Interviewer: The target is a hemerythrin-like domain-containing protein from Bacteroidota: MEGTEIYQIMEKIRWKKEYSSGLNYLDNHRRNYLEIVNELIDIINRKNSTTRLPIVFHRLGFYIEDYFAKKEMAIRDSPTIQLSDYKKEHQRLTGRINEFQEQFRRGDKEICQEMADFMIRWFEEYITRFGPEAPDYMRSKGFE

The starting binder is a nanobody: EVQLVESGGGLVQAGGSLRLSCVASGITISNLLLAWYRQPPGNERDWVATIFRRYITYADSVKGRFTVSRDNAKNTLYLQMNSLEPEDTATYYCWDDKSDIWGQGTLVTVSS

Where do they meet?

Designer: On a helical surface of the target, where Pro54, Ile55, His58 and Phe62 offer packing and Glu39, Arg52, Arg59 and Glu65 supply charge. Numbering is sequential along each chain, not by an antibody scheme. Every structure and effect on binding here is computed, not measured. Each variant is built on and compared with the template, the best design so far.

Interviewer: The binder's Phe52 rests on target Phe62, and its Asp100 forms a salt bridge with target Arg52. Do leucine in place of Phe52 and valine in place of Asp100 damage the interface?

Designer: Yes, predicted binding suffers greatly. Leucine still meets Phe62, but valine only grazes Arg52. The lost salt bridge may matter, though either replacement could be responsible.

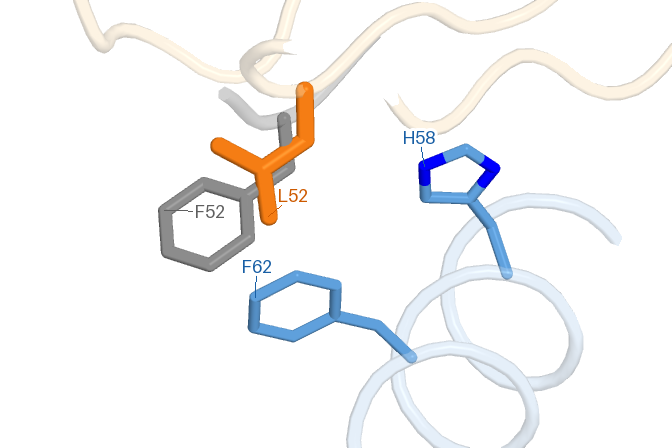
Leucine (orange) in place of Phe52 (gray), with target His58 and Phe62 in blue. These views use one predicted model apiece and draw its polar contacts as dashes; the text goes by what most predictions agree on, which may be fewer bonds.

Interviewer: The binder's Trp95, in CDR3, lies against target Arg52 and Ile55. Does phenylalanine in place of Trp95, with serine in place of the salt-bridging Asp100, improve complementarity?

Designer: No, modelled binding worsens sharply, and no reliable pose emerges. Both replacements shrink partners of target Arg52, which may leave it poorly held.

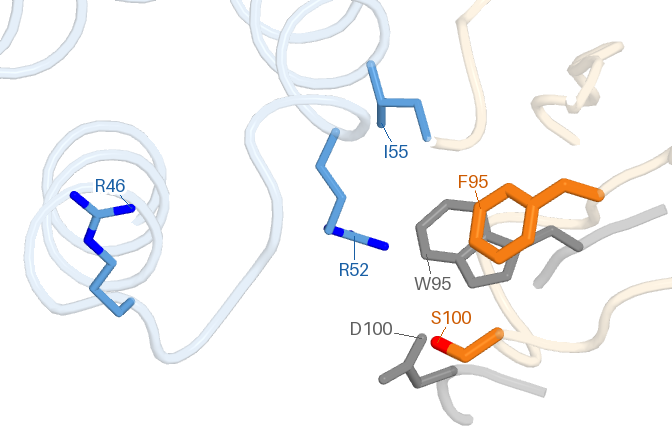
Phenylalanine in place of Trp95 and serine in place of Asp100, with target Arg46, Arg52 and Ile55.

Interviewer: The binder's Tyr55, in CDR2, touches target His58, Gly61, Phe62 and Glu65, with a backbone hydrogen bond to His58. Which way, if any, would phenylalanine in place of Tyr55 move binding?

Designer: Downward, in the prediction. All those contacts persist, so they don't explain it. Perhaps the hydroxyl suits the polar surroundings of Glu65.

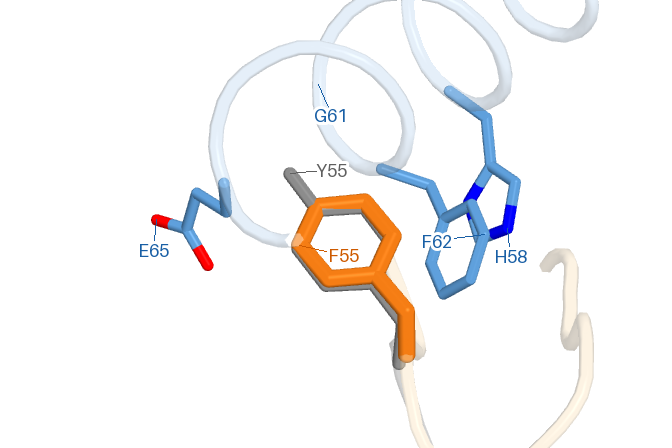
Phenylalanine in place of Tyr55, with target His58, Gly61, Phe62 and Glu65.

Interviewer: I only have budget for improvements. At that same tyrosine and the salt bridge, do leucine in place of Tyr55 and lysine in place of Asp100 qualify?

Designer: They don't; expected binding falls steeply, and the pose is uncertain. The ring is gone and lysine may repel target Arg52, but the effects can't be separated.

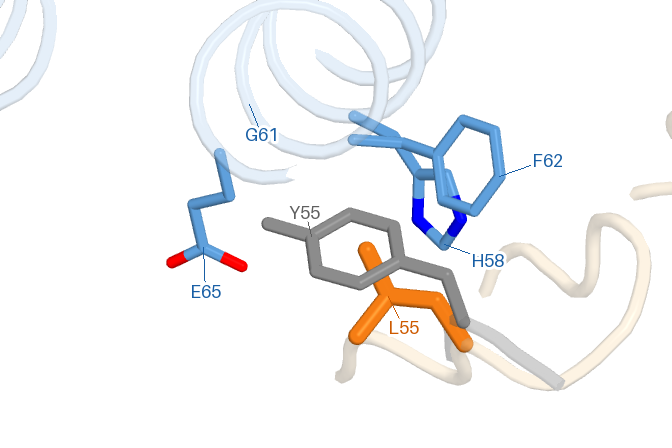
Leucine in place of Tyr55, with target His58, Gly61, Phe62 and Glu65.

Interviewer: Next to Tyr55, the binder's Ile56 only brushes target His58. Do isoleucine in place of Tyr55 and serine in place of Ile56 harm the interface?

Designer: Yes, computed binding suffers badly, with no dependable pose. A branched side chain may cover the helix less well than a flat ring, and serine could loosen the loop.

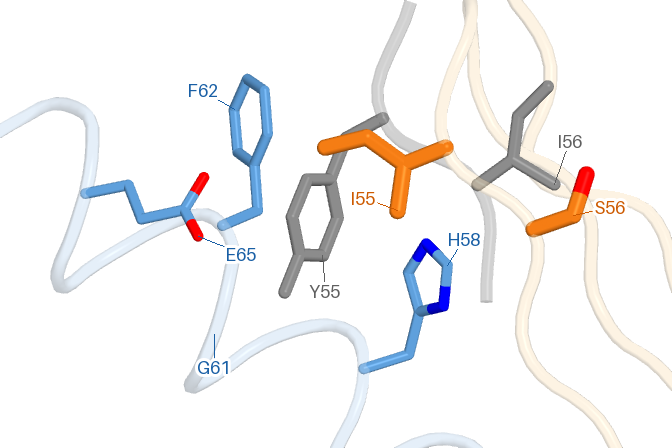
Isoleucine in place of Tyr55 and serine in place of Ile56, with target His58, Gly61, Phe62 and Glu65.

Interviewer: Does histidine in place of Tyr55, on its own, improve the fit to the target patch from His58 to Glu65?

Designer: No, predicted binding is far worse. Histidine touches target Phe62 and hydrogen-bonds to Glu65, but loses His58 and Gly61. Its ring seems too small to span the patch.

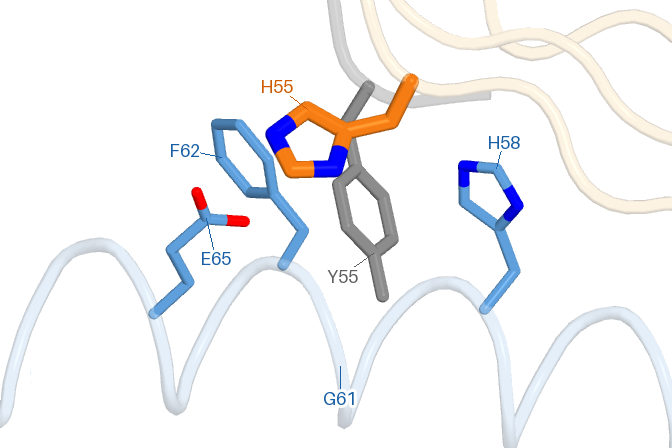
Histidine in place of Tyr55, with target His58, Gly61, Phe62 and Glu65.

Interviewer: The binder's Thr57 touches and hydrogen-bonds to target His58, while its Phe52 meets target Phe62. Where would valine in place of Phe52 and serine in place of Thr57 move binding?

Designer: Far downward, as modelled, with no trustworthy pose. Shrinking both side chains plausibly leaves CDR2 underpacked.

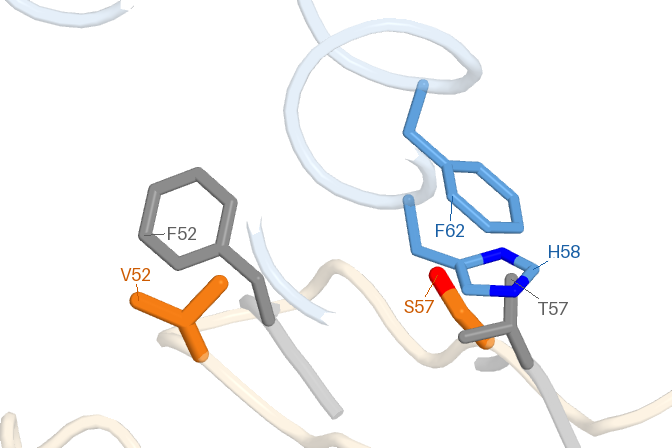
Serine in place of Thr57 and valine in place of Phe52, with target His58 and Phe62.

Interviewer: Tyrosine in place of Thr57 and asparagine in place of Asp100 alter partners of target His58 and Arg52. Is that variant worth my budget?

Designer: It isn't; expected binding drops heavily, and the pose is unresolved. Tyrosine may crowd His58, while neutral asparagine cannot form a salt bridge.

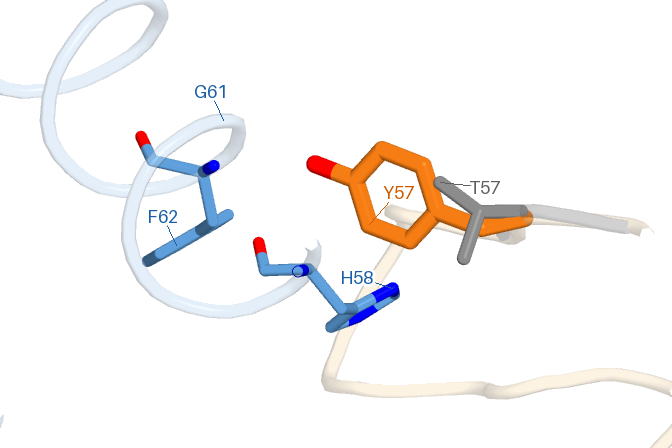
Tyrosine in place of Thr57, overlaid on the template's pose, with target His58, Gly61 and Phe62.

Interviewer: The binder's Leu33, in CDR1, contacts target Ile55, His58 and Arg59. Does isoleucine in place of Leu33, again with asparagine in place of Asp100, damage the interface?

Designer: Yes, predicted binding suffers severely, without a credible pose. Every variant so far that lacks Asp100 fares poorly, which suggests its charge matters, but none changes it alone.

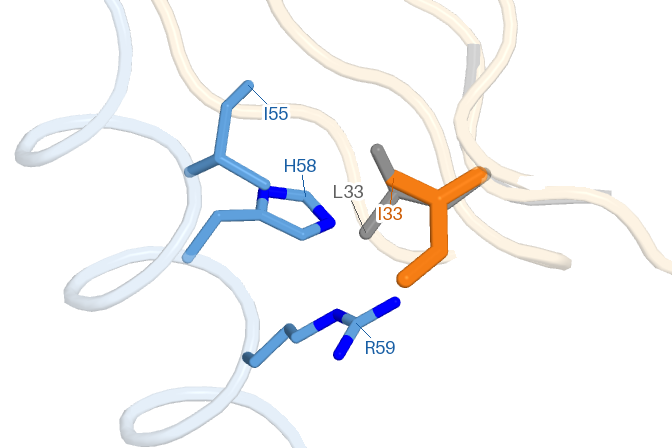
Isoleucine in place of Leu33, overlaid on the template's pose, with target Ile55, His58 and Arg59.

Interviewer: The binder's Arg53, in CDR2, scarcely reaches target Phe62. Does leucine in place of Arg53 improve complementarity?

Designer: No, computed binding worsens greatly. Leucine settles against Phe62, and binder Asp60 gains contact with target Arg105, so the contacts don't account for the loss.

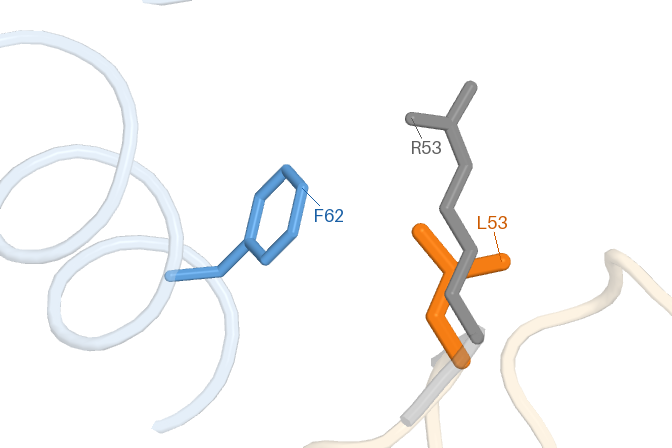
Leucine in place of Arg53, with target Phe62.

Interviewer: In CDR2, Thr50 touches target Ile55 and His58, and Phe52 meets target Phe62. In what direction would isoleucine in place of Thr50 and glutamate in place of Phe52 move binding?

Designer: Upward, by prediction, and this becomes the template. Isoleucine adds target Pro54, while glutamate hydrogen-bonds to target His58 and forms a salt bridge with Arg59. Binder Asp97 gains a salt bridge to target Arg52, though binder Leu33 loses Arg59 and binder Tyr55 loses His58. An acid plausibly suits this arginine-rich surface, but neither replacement is isolated.

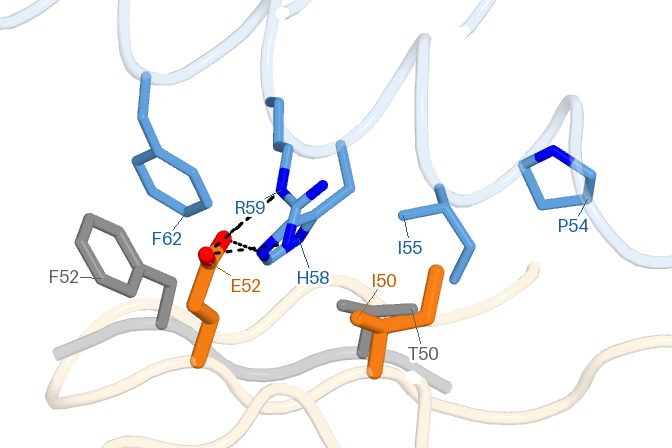
Isoleucine in place of Thr50 and glutamate in place of Phe52, with target Pro54, Ile55, His58, Arg59 and Phe62.

Interviewer: Asp97, in CDR3, now pairs with target Arg52 and Arg59 and sits near target Glu39. Does histidine in place of Asp97 qualify for my budget?

Designer: It qualifies; modelled binding goes up, and the template takes it on. Histidine gives up both salt bridges but hydrogen-bonds to target Glu39 and touches Ile55. Relieving the repulsion between two acids may outweigh that sacrifice.

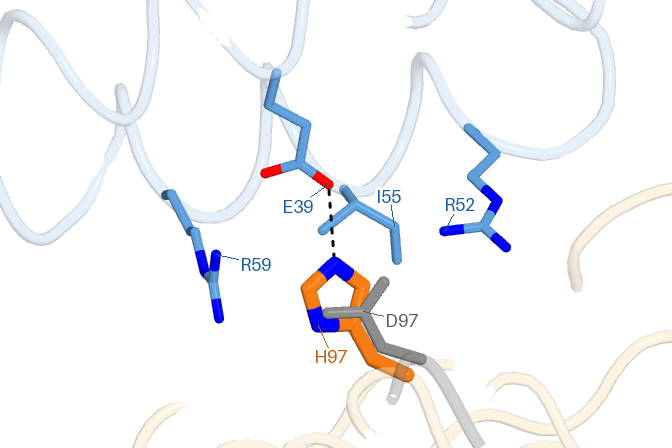
Histidine in place of Asp97, with target Glu39, Arg52, Ile55 and Arg59.

Interviewer: Binder Leu33 now touches target Ile55, and binder Ile50 touches target Pro54, Ile55 and His58. Do isoleucine in place of Leu33 and threonine in place of Ile50 hurt the interface?

Designer: No, predicted binding benefits, and both carry forward. Ile33 lies against target Arg59, and Thr50 keeps Ile55 and His58. Binder Tyr55 regains target His58 and Gly61. Binder Glu52 picks up target Phe62 but loses its salt bridge to Arg59 and a hydrogen bond to target Tyr63, while binder His97 leaves Ile55. CDR2 may sit better on the helix, through either replacement or both.

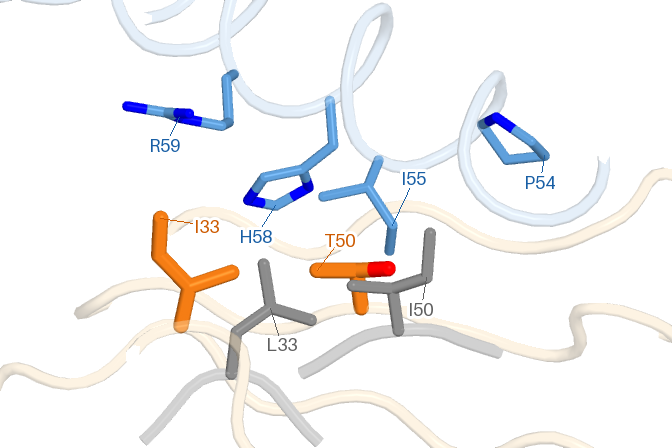
Threonine in place of Ile50 and isoleucine in place of Leu33, with target Pro54, Ile55, His58 and Arg59.

Interviewer: Does serine in place of that restored Thr50 improve the fit against target Ile55 and His58?

Designer: No, expected binding is about unchanged, so the template keeps threonine. Serine retains His58 and loses Ile55, suggesting that the latter contact is dispensable here.

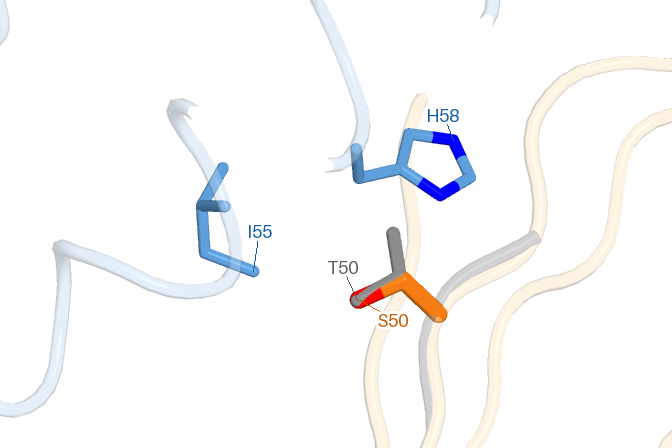
Serine in place of Thr50, with target Ile55 and His58.

Interviewer: Binder Thr57 hydrogen-bonds to target His58, and binder His97 now does so to target Glu39 and Arg59. Which way would leucine in place of Thr57 and asparagine in place of His97 move binding?

Designer: Steeply downward in the computation, with no convincing pose. Leucine's side chain cannot hydrogen-bond, and asparagine may not reach both of histidine's partners.

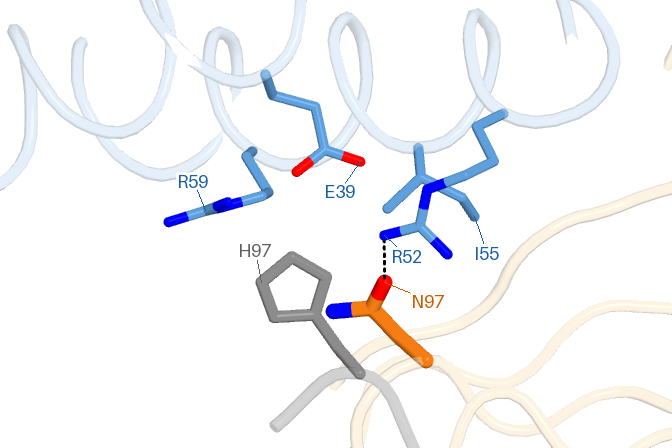
Asparagine in place of His97, with target Glu39, Arg52, Ile55 and Arg59.

Interviewer: Binder Thr50 meets target Ile55 and His58, and binder Tyr55 covers its original patch. Do leucine in place of Thr50 and isoleucine in place of Tyr55 earn a place in my budget?

Designer: They don't; predicted binding goes far down. Leucine keeps threonine's contacts, but isoleucine misses target Gly61 and Glu65. Binder Thr57 and His97 lose their respective hydrogen bonds to target His58 and Arg59. These losses probably outweigh His97 touching target Ile55 and binder Lys63 moving away from the like-charged target Arg105.

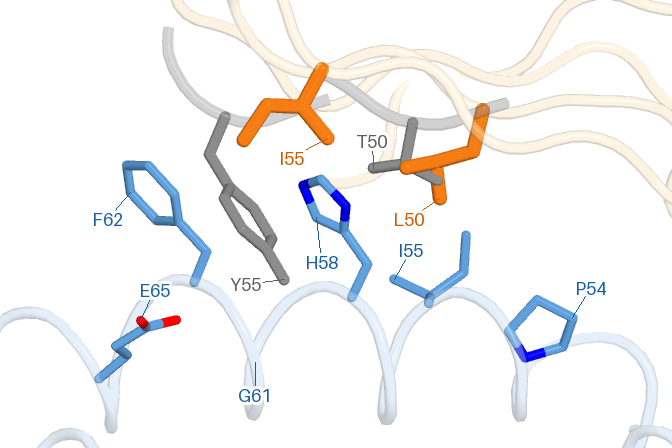
Isoleucine in place of Tyr55 and leucine in place of Thr50, with target Pro54, Ile55, His58, Gly61, Phe62 and Glu65.

Interviewer: Which design is best overall?

Designer: The one with isoleucine in place of Leu33, glutamate in place of Phe52 and histidine in place of Asp97. Its interface is confidently modelled, and its predicted binding is far better than the starting design's.

Its sequence is: EVQLVESGGGLVQAGGSLRLSCVASGITISNLILAWYRQPPGNERDWVATIERRYITYADSVKGRFTVSRDNAKNTLYLQMNSLEPEDTATYYCWDHKSDIWGQGTLVTVSS

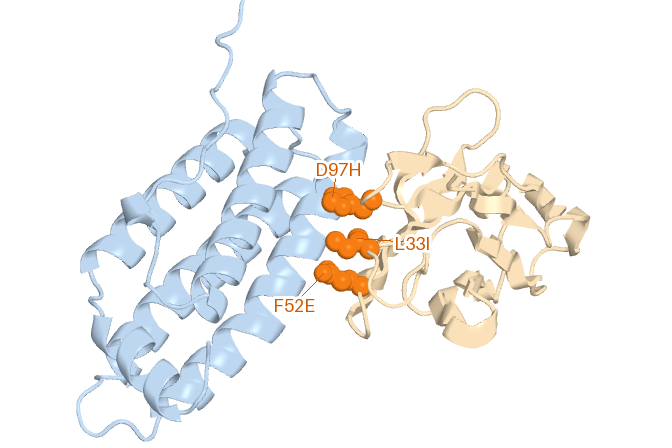
The final complex, with the target pale blue, the binder pale orange and side chains that differ from the start as orange spheres.

Interviewer: So what does this target want from a binder?

Designer: The predictions favor hydrogen bonds set among broad aromatic contacts. Binder Glu52 and Thr57 bond to target His58, and histidine at binder position 97 links target Glu39 and Arg59. Tyrosine at binder position 55 covers the helix around target Phe62, and even phenylalanine falls short there. Position 50 accepts threonine or serine, alongside isoleucine at 33.

They also favor keeping binder Trp95 against target Arg52 and Ile55, and binder Asp100 paired with that arginine, though this evidence comes from paired replacements. In the framework, Tyr37, Trp47 and Asp60 meet target Thr51, Pro54 and Arg105 respectively, but their importance is untested.

On the binder, the predictions argue against aspartate at 97 beside target Glu39, smaller side chains at 55, losing Arg53 despite its slight contact and, less certainly, bulky side chains at 57.